Scientist: The target is a putative acyl carrier protein from Spiroplasma. Its site is a stretch of helices and adjoining loops, with hydrophobic side chains set among charged ones.

The target sequence is: MNILEEIKKVFHENGIKQNITMDTVFKDLGIDSLDLMDLVIIAEKKLNVRIPDDKLMDINKVSDLVAIIEELKK

The starting binder, a nanobody, is: QVQLVESGGGLVQAGGSLRLSCGASGTSISVLAMGWYRQASGKQRELVASILSEGYIDYADSVKGRFTISRDNAKNTVYLQMNSLKPEDTAVYYCKALIRRYEEAHHYWGQGTQVTVSS

Colleague: Every structure and every effect on binding we discuss is computed, not measured. Numbering runs sequentially along each chain, without an antibody scheme. At the start, the binder's CDR2 loop hydrogen bonds to target S33, its L52 and L98 lie against target M37, and its R100 forms salt bridges with target E44 and D53.

Scientist: How does the first trial, S53R with G55L in CDR2, compare with the start?

Colleague: It is a much poorer predicted binder. Binder L55 reaches target M57, but R53 only grazes target D53 and D54. The pose shifts and CDR1 loses contacts, so the bulkier pair may not fit the original arrangement.

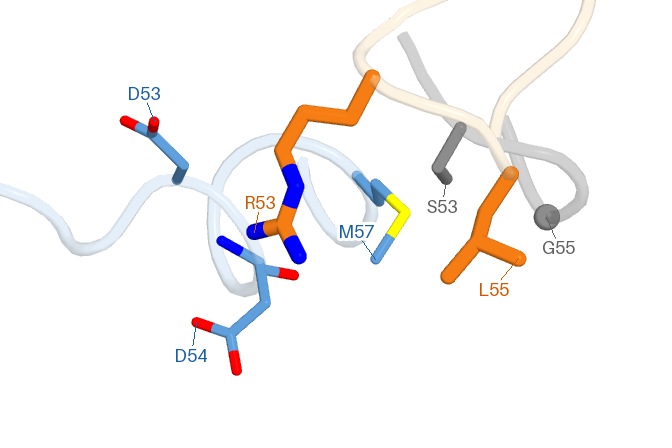
S53R and G55L are shown near target D53, D54 and M57, with the old binder laid onto the new pose, old side chains gray, new ones orange and target residues blue. Here and below, any dashes link polar atoms that lie close in one sampled model; a bond that most other predictions lack is treated as absent in the text.

Scientist: What about S50R and L52Y, also in CDR2?

Colleague: Predicted affinity decreases sharply. Binder S50 originally bonds to the backbone of target S33, while L52 nestles against target M37 and M57. The variant cannot be placed reliably, so crowding is only a guess.

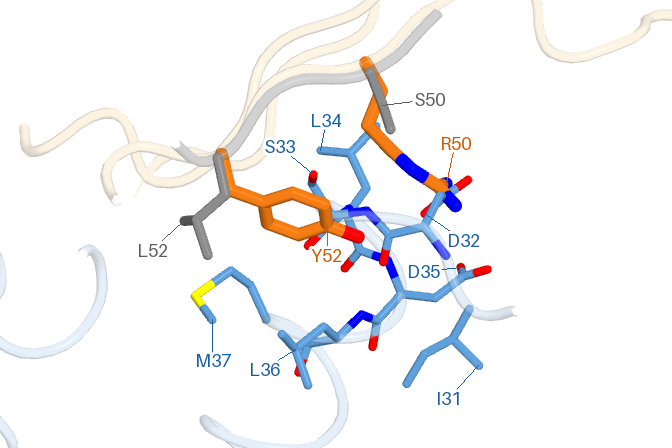
S50R and L52Y are laid onto the earlier pose, beside target I31 through M37.

Scientist: And E103T in CDR3?

Colleague: That is a predicted loss. Binder E103 forms a salt bridge with target R50, whereas the shorter, uncharged threonine merely brushes the target. Losing that pairing probably explains it.

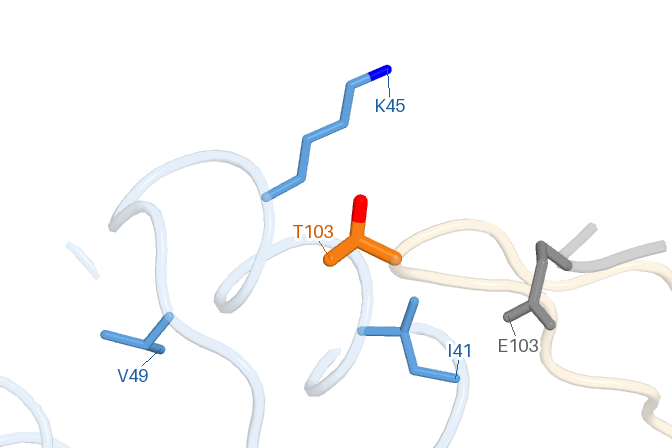
E103T appears near target I41, K45 and V49, with the old binder laid onto the new pose.

Scientist: What does M34W do in CDR1?

Colleague: It is predicted to boost binding and becomes the current lead. Both side chains scarcely touch target L34, so the effect seems indirect. Binder L32 gains packing with target M37, L98 with target L34, and S53 bonds to the backbone of target M57, though some other contacts go.

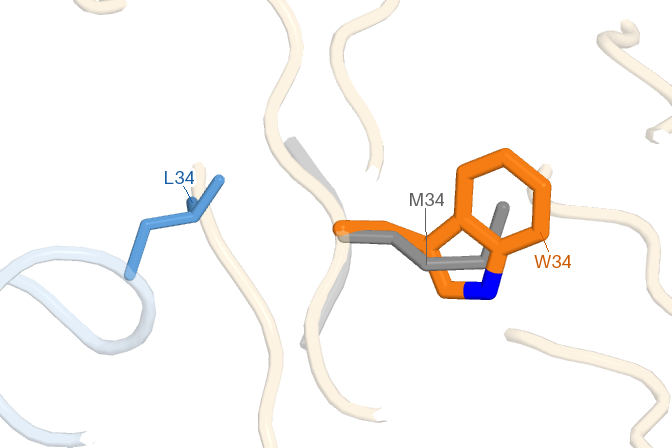
M34W is shown beside target L34.

Scientist: With W34 in place, what follows from L32F, L52G and K96G, one in each CDR?

Colleague: A large predicted loss. Binder F32 adds contact with target I41, but the glycines remove packing against target M37, M57 and L34. Uncovering that hydrophobic surface is a plausible cause, although no substitution is isolated.

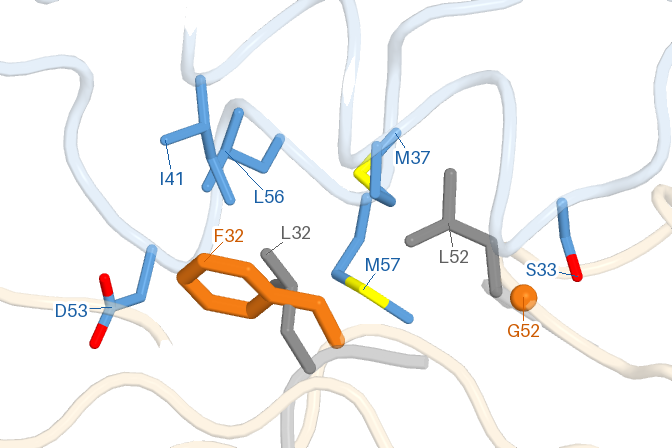
L32F and L52G are shown with target S33, M37, I41, D53, L56 and M57.

Scientist: And L32I, S53Y and K96S, across the same loops?

Colleague: Together they are predicted to diminish binding greatly. Binder Y53 reaches target D58 and I59, but I32 loses target D53 and S96 hardly meets target L34. Both trials that shorten binder K96 fare badly, hinting that its long side chain matters.

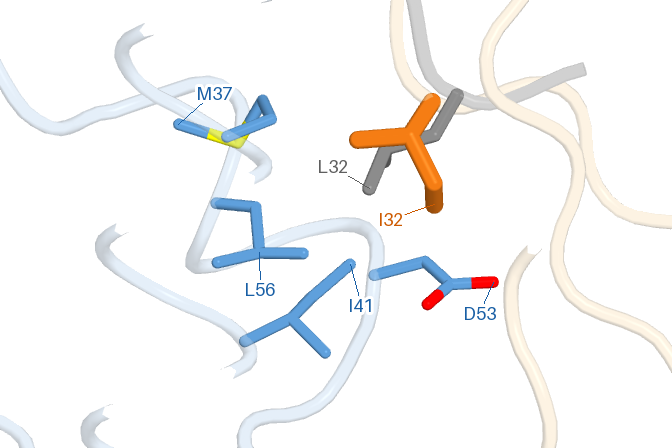
L32I is shown among target M37, I41, D53 and L56.

Scientist: What happens with W34F in CDR1?

Colleague: Predicted affinity is essentially unchanged, and W34 stays. Phenylalanine, like tryptophan, only skims target L34. Either aromatic ring may serve by supporting the binder's loops from within.

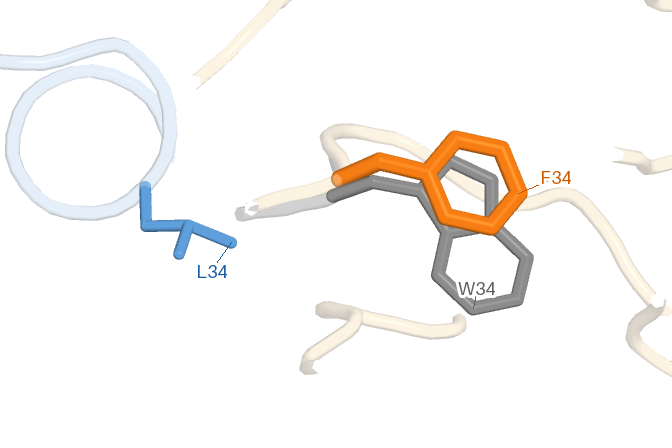
W34F is shown next to target L34.

Scientist: How about G35I in CDR1, I57V in CDR2 and H107Y in CDR3?

Colleague: This is a far poorer predicted binder. Binder I35 presses against target D32 and L34, Y107 retains the bond to target D38, and V57 retains the backbone bond to target K27. However, binder S50 and Y56 lose bonds to target S33, perhaps because added bulk displaces CDR2.

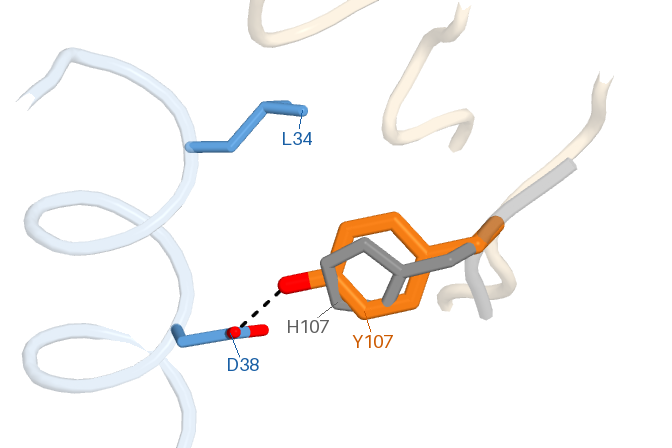
H107Y is shown with target L34 and D38.

Scientist: What comes of A33T, Y56D and L98A, again one per CDR?

Colleague: Predicted affinity decreases steeply. Binder Y56 spreads across target F26, K27, S33 and L36, while aspartate offers just a salt bridge to that lysine. Binder A98 barely reaches target L34 and M37, and T33 loses packing with target S33. One charge pair apparently cannot replace so much contact.

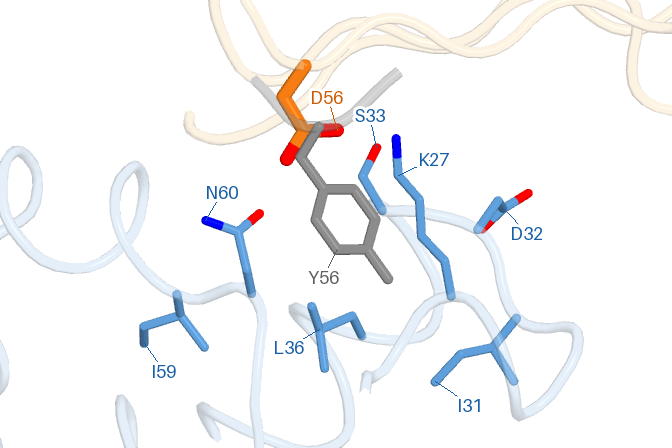
Y56D is shown with nearby target residues, including K27, S33 and L36.

Scientist: And D58T alone, in the binder's CDR2?

Colleague: Predicted binding holds level, and the substitution is not kept. Aspartate rests against target D32, while threonine makes only glancing contact, so that aspartate seems dispensable.

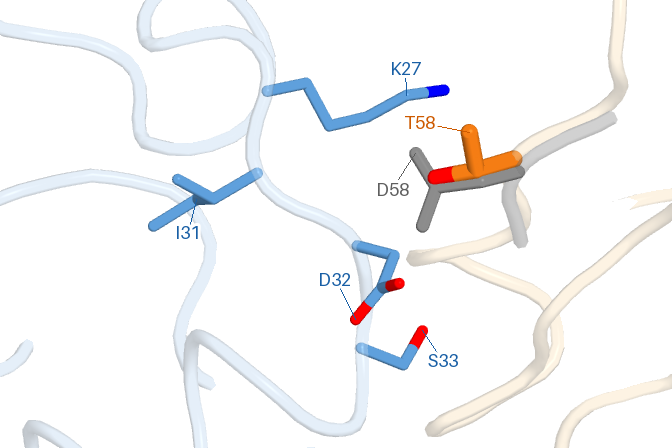
D58T is shown near target K27, I31, D32 and S33.

Scientist: What about D58M there, with E103Y in CDR3?

Colleague: The pair gives a predicted gain and joins W34 in the current lead. Binder M58 lies along target K27 and G30. Binder E103 has little contact in the previous lead, whereas Y103 covers target E44, K45 and V49 and bonds to target N48 and the V49 backbone. Broader packing at either position could be responsible.

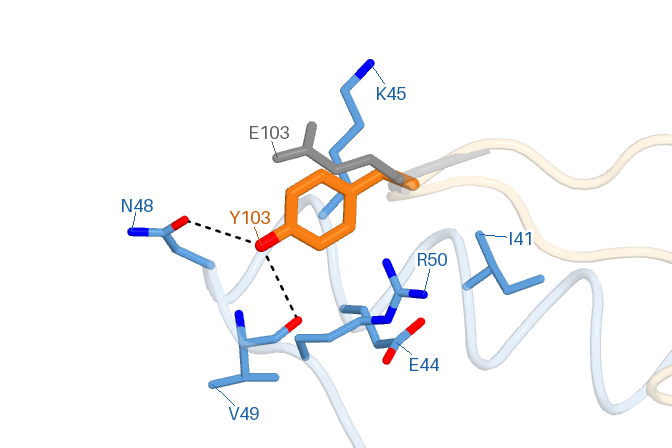
E103Y is shown with target I41, E44, K45, N48, V49 and R50.

Scientist: How does A33T in CDR1 fare by itself?

Colleague: It makes little predicted difference, so A33 remains. Threonine adds a hydrogen bond to target S33 and packing with target M37, but binder L52 and Y56 lose their backbone bonds to that serine. This points to Y56D or L98A in the earlier triple substitution, although the background differs.

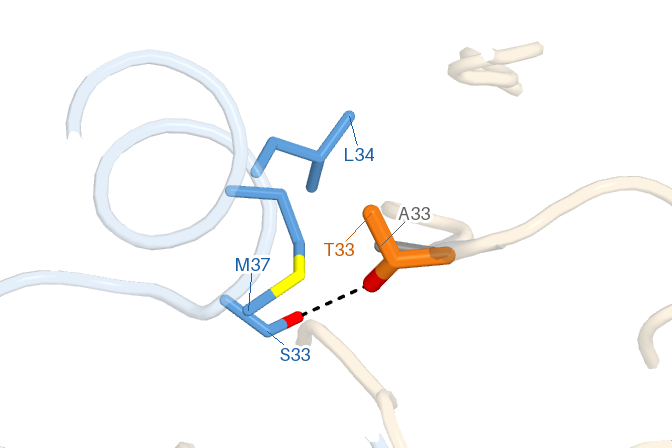
A33T is shown beside target S33, L34 and M37.

Scientist: And L52P in CDR2?

Colleague: It brings a large predicted loss. Proline touches target S33 but gives up leucine's packing with target M37 and M57, along with its backbone bond. Since A33T loses that bond without evident cost, the missing packing or proline's constraint on the backbone is the likelier cause.

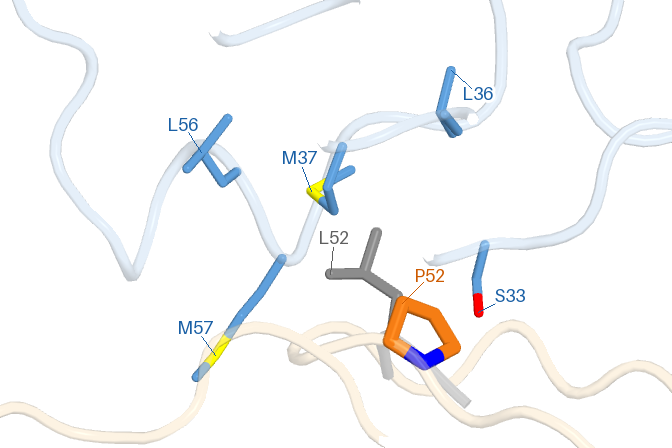
L52P is shown with target S33, L36, M37, L56 and M57.

Scientist: What does Y103H do in CDR3?

Colleague: Predicted affinity stays about the same, and Y103 is retained. Histidine still lies against target E44 and K45 but lacks the bonds to target N48 and V49. Ring packing therefore seems more important than those bonds.

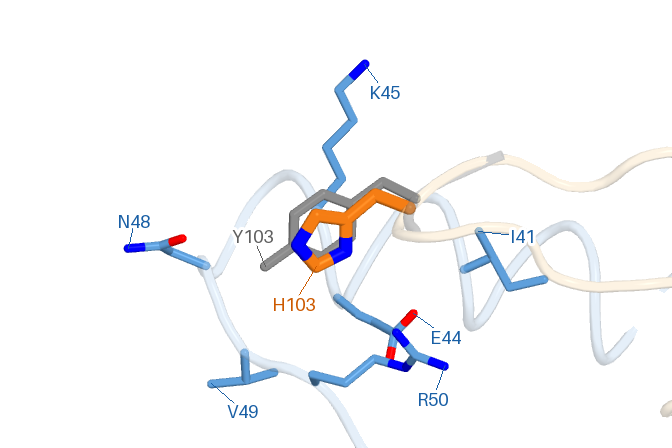
Y103H is shown among target I41, E44, K45, N48, V49 and R50.

Scientist: How about I51W in CDR2, with L98Y and Y102F in CDR3?

Colleague: The result is a much poorer predicted binder. Binder W51 and F102 preserve their backbone bonds, and Y98 extends to target I41. Yet binder L32 loses target L56, and L52 loses target M57. Larger rings may disturb the fit, but the contacts do not clearly explain so large a drop.

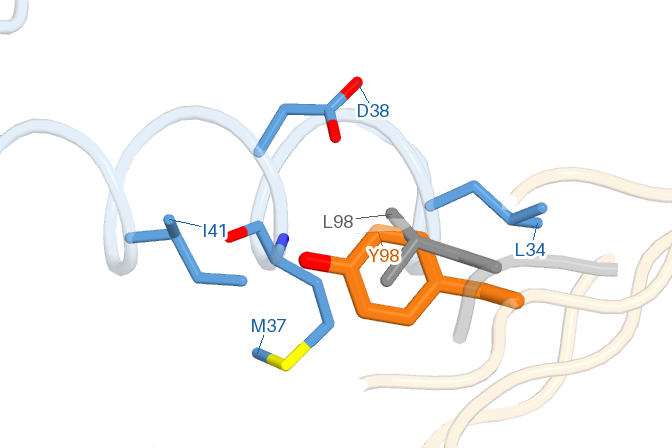
L98Y is shown with target L34, M37, D38 and I41.

Scientist: And the charge reversal R101E in CDR3?

Colleague: It is predicted to be roughly neutral and is not carried forward. Neither side chain makes lasting contact with the target, which is probably why the charge matters little.

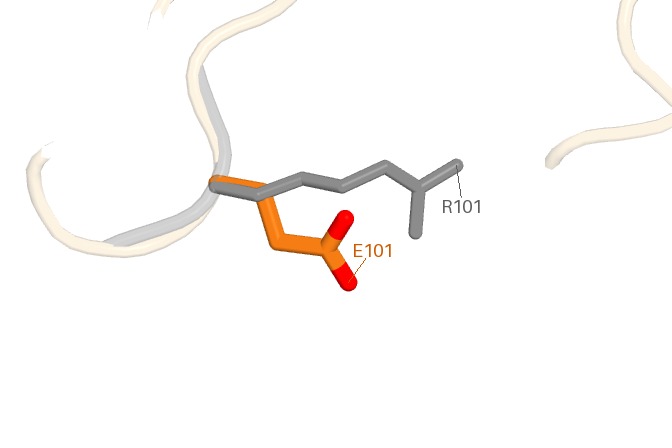
R101E is shown with no target residue close enough to draw.

Scientist: What follows from G35P in CDR1 and S50D in CDR2?

Colleague: They are predicted to diminish binding. Binder P35 gains packing with target L34, and D50 keeps serine's bonds to target S33 but puts a negative charge near target D32. Binder I51 and L52 also lose their backbone bonds. Repulsion or backbone strain could each contribute.

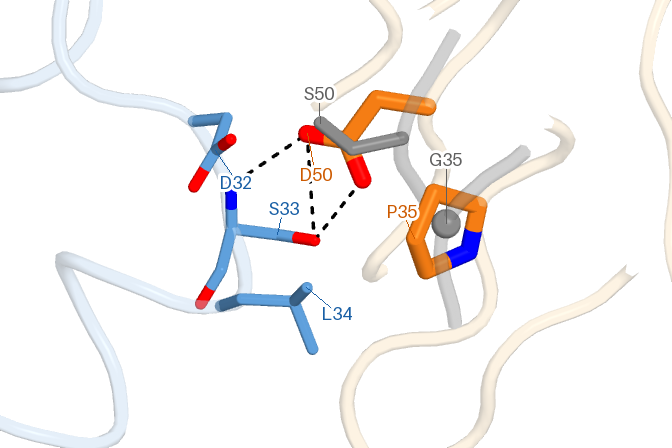
S50D and G35P are shown beside target D32, S33 and L34.

Scientist: What about S53G and M58D in CDR2, with Y103E in CDR3?

Colleague: Predicted affinity decreases greatly. Two substitutions restore the starting acids, giving up packing with target K27, G30, E44, K45 and V49. Glycine also removes the hold of binder S53 on target M57. The losses plausibly add up.

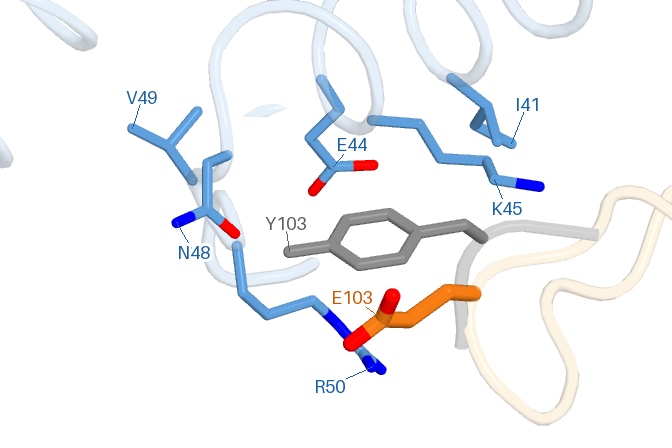
Y103E is shown near target I41, E44, K45, N48, V49 and R50.

Scientist: And S30R, G55S and A97G, one in each CDR?

Colleague: This is a better predicted binder and becomes the current lead. Where glycine hardly touches, binder S55 bonds to target N60 and, through its backbone, to target K27. Binder R30 only brushes target D53 and M57, and G97, like alanine, grazes target L34. Serine offers the most visible explanation, but its share is not isolated.

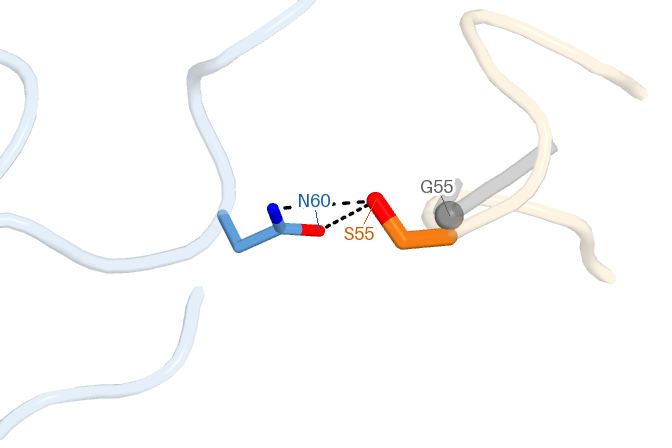
G55S is shown with target N60.

Scientist: Which design comes out best overall?

Colleague: That one, a far better predicted binder than the start, with a confidently modelled interface. It carries S30R, M34W, G55S, D58M, A97G and E103Y.

Its sequence is: QVQLVESGGGLVQAGGSLRLSCGASGTSIRVLAWGWYRQASGKQRELVASILSESYIMYADSVKGRFTISRDNAKNTVYLQMNSLKPEDTAVYYCKGLIRRYYEAHHYWGQGTQVTVSS

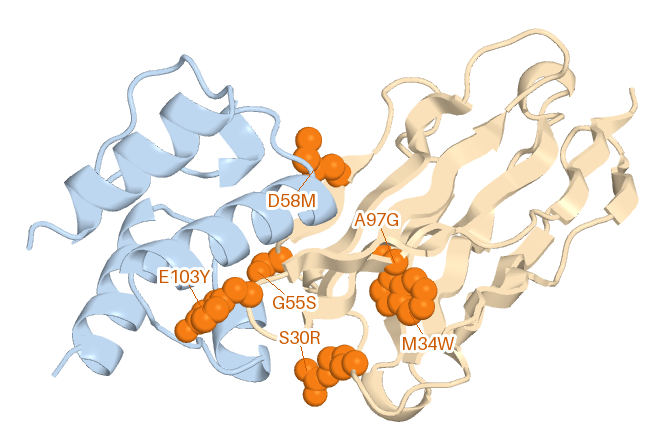
The whole final complex shows the target in pale blue, the binder in pale orange and side chains that differ from the start as orange spheres.

Scientist: So what does this target want from a binder?

Colleague: The predictions favor hydrogen bonds around target S33, surrounded by close packing. Binder S50 and the CDR2 backbone supply the bonds, and the ring of Y56 covers target F26, K27 and L36. Leucines at binder positions 32, 52 and 98, with the long chain of K96, cover target L34, M37, L56 and M57. Binder R100 pairs with target acids throughout, though no trial varies it.

They also favor an aromatic residue at binder position 34 and a ring at 103 against target E44 and K45. Serines at binder 53 and 55 and methionine at 58 look suitable, on evidence from combined substitutions only. They disfavor proline at binder 52 and threonine at 103, along with combinations that shrink the packing side chains, add bulk around binder 35 or 50 to 55, or put an acid at binder 50 beside target D32.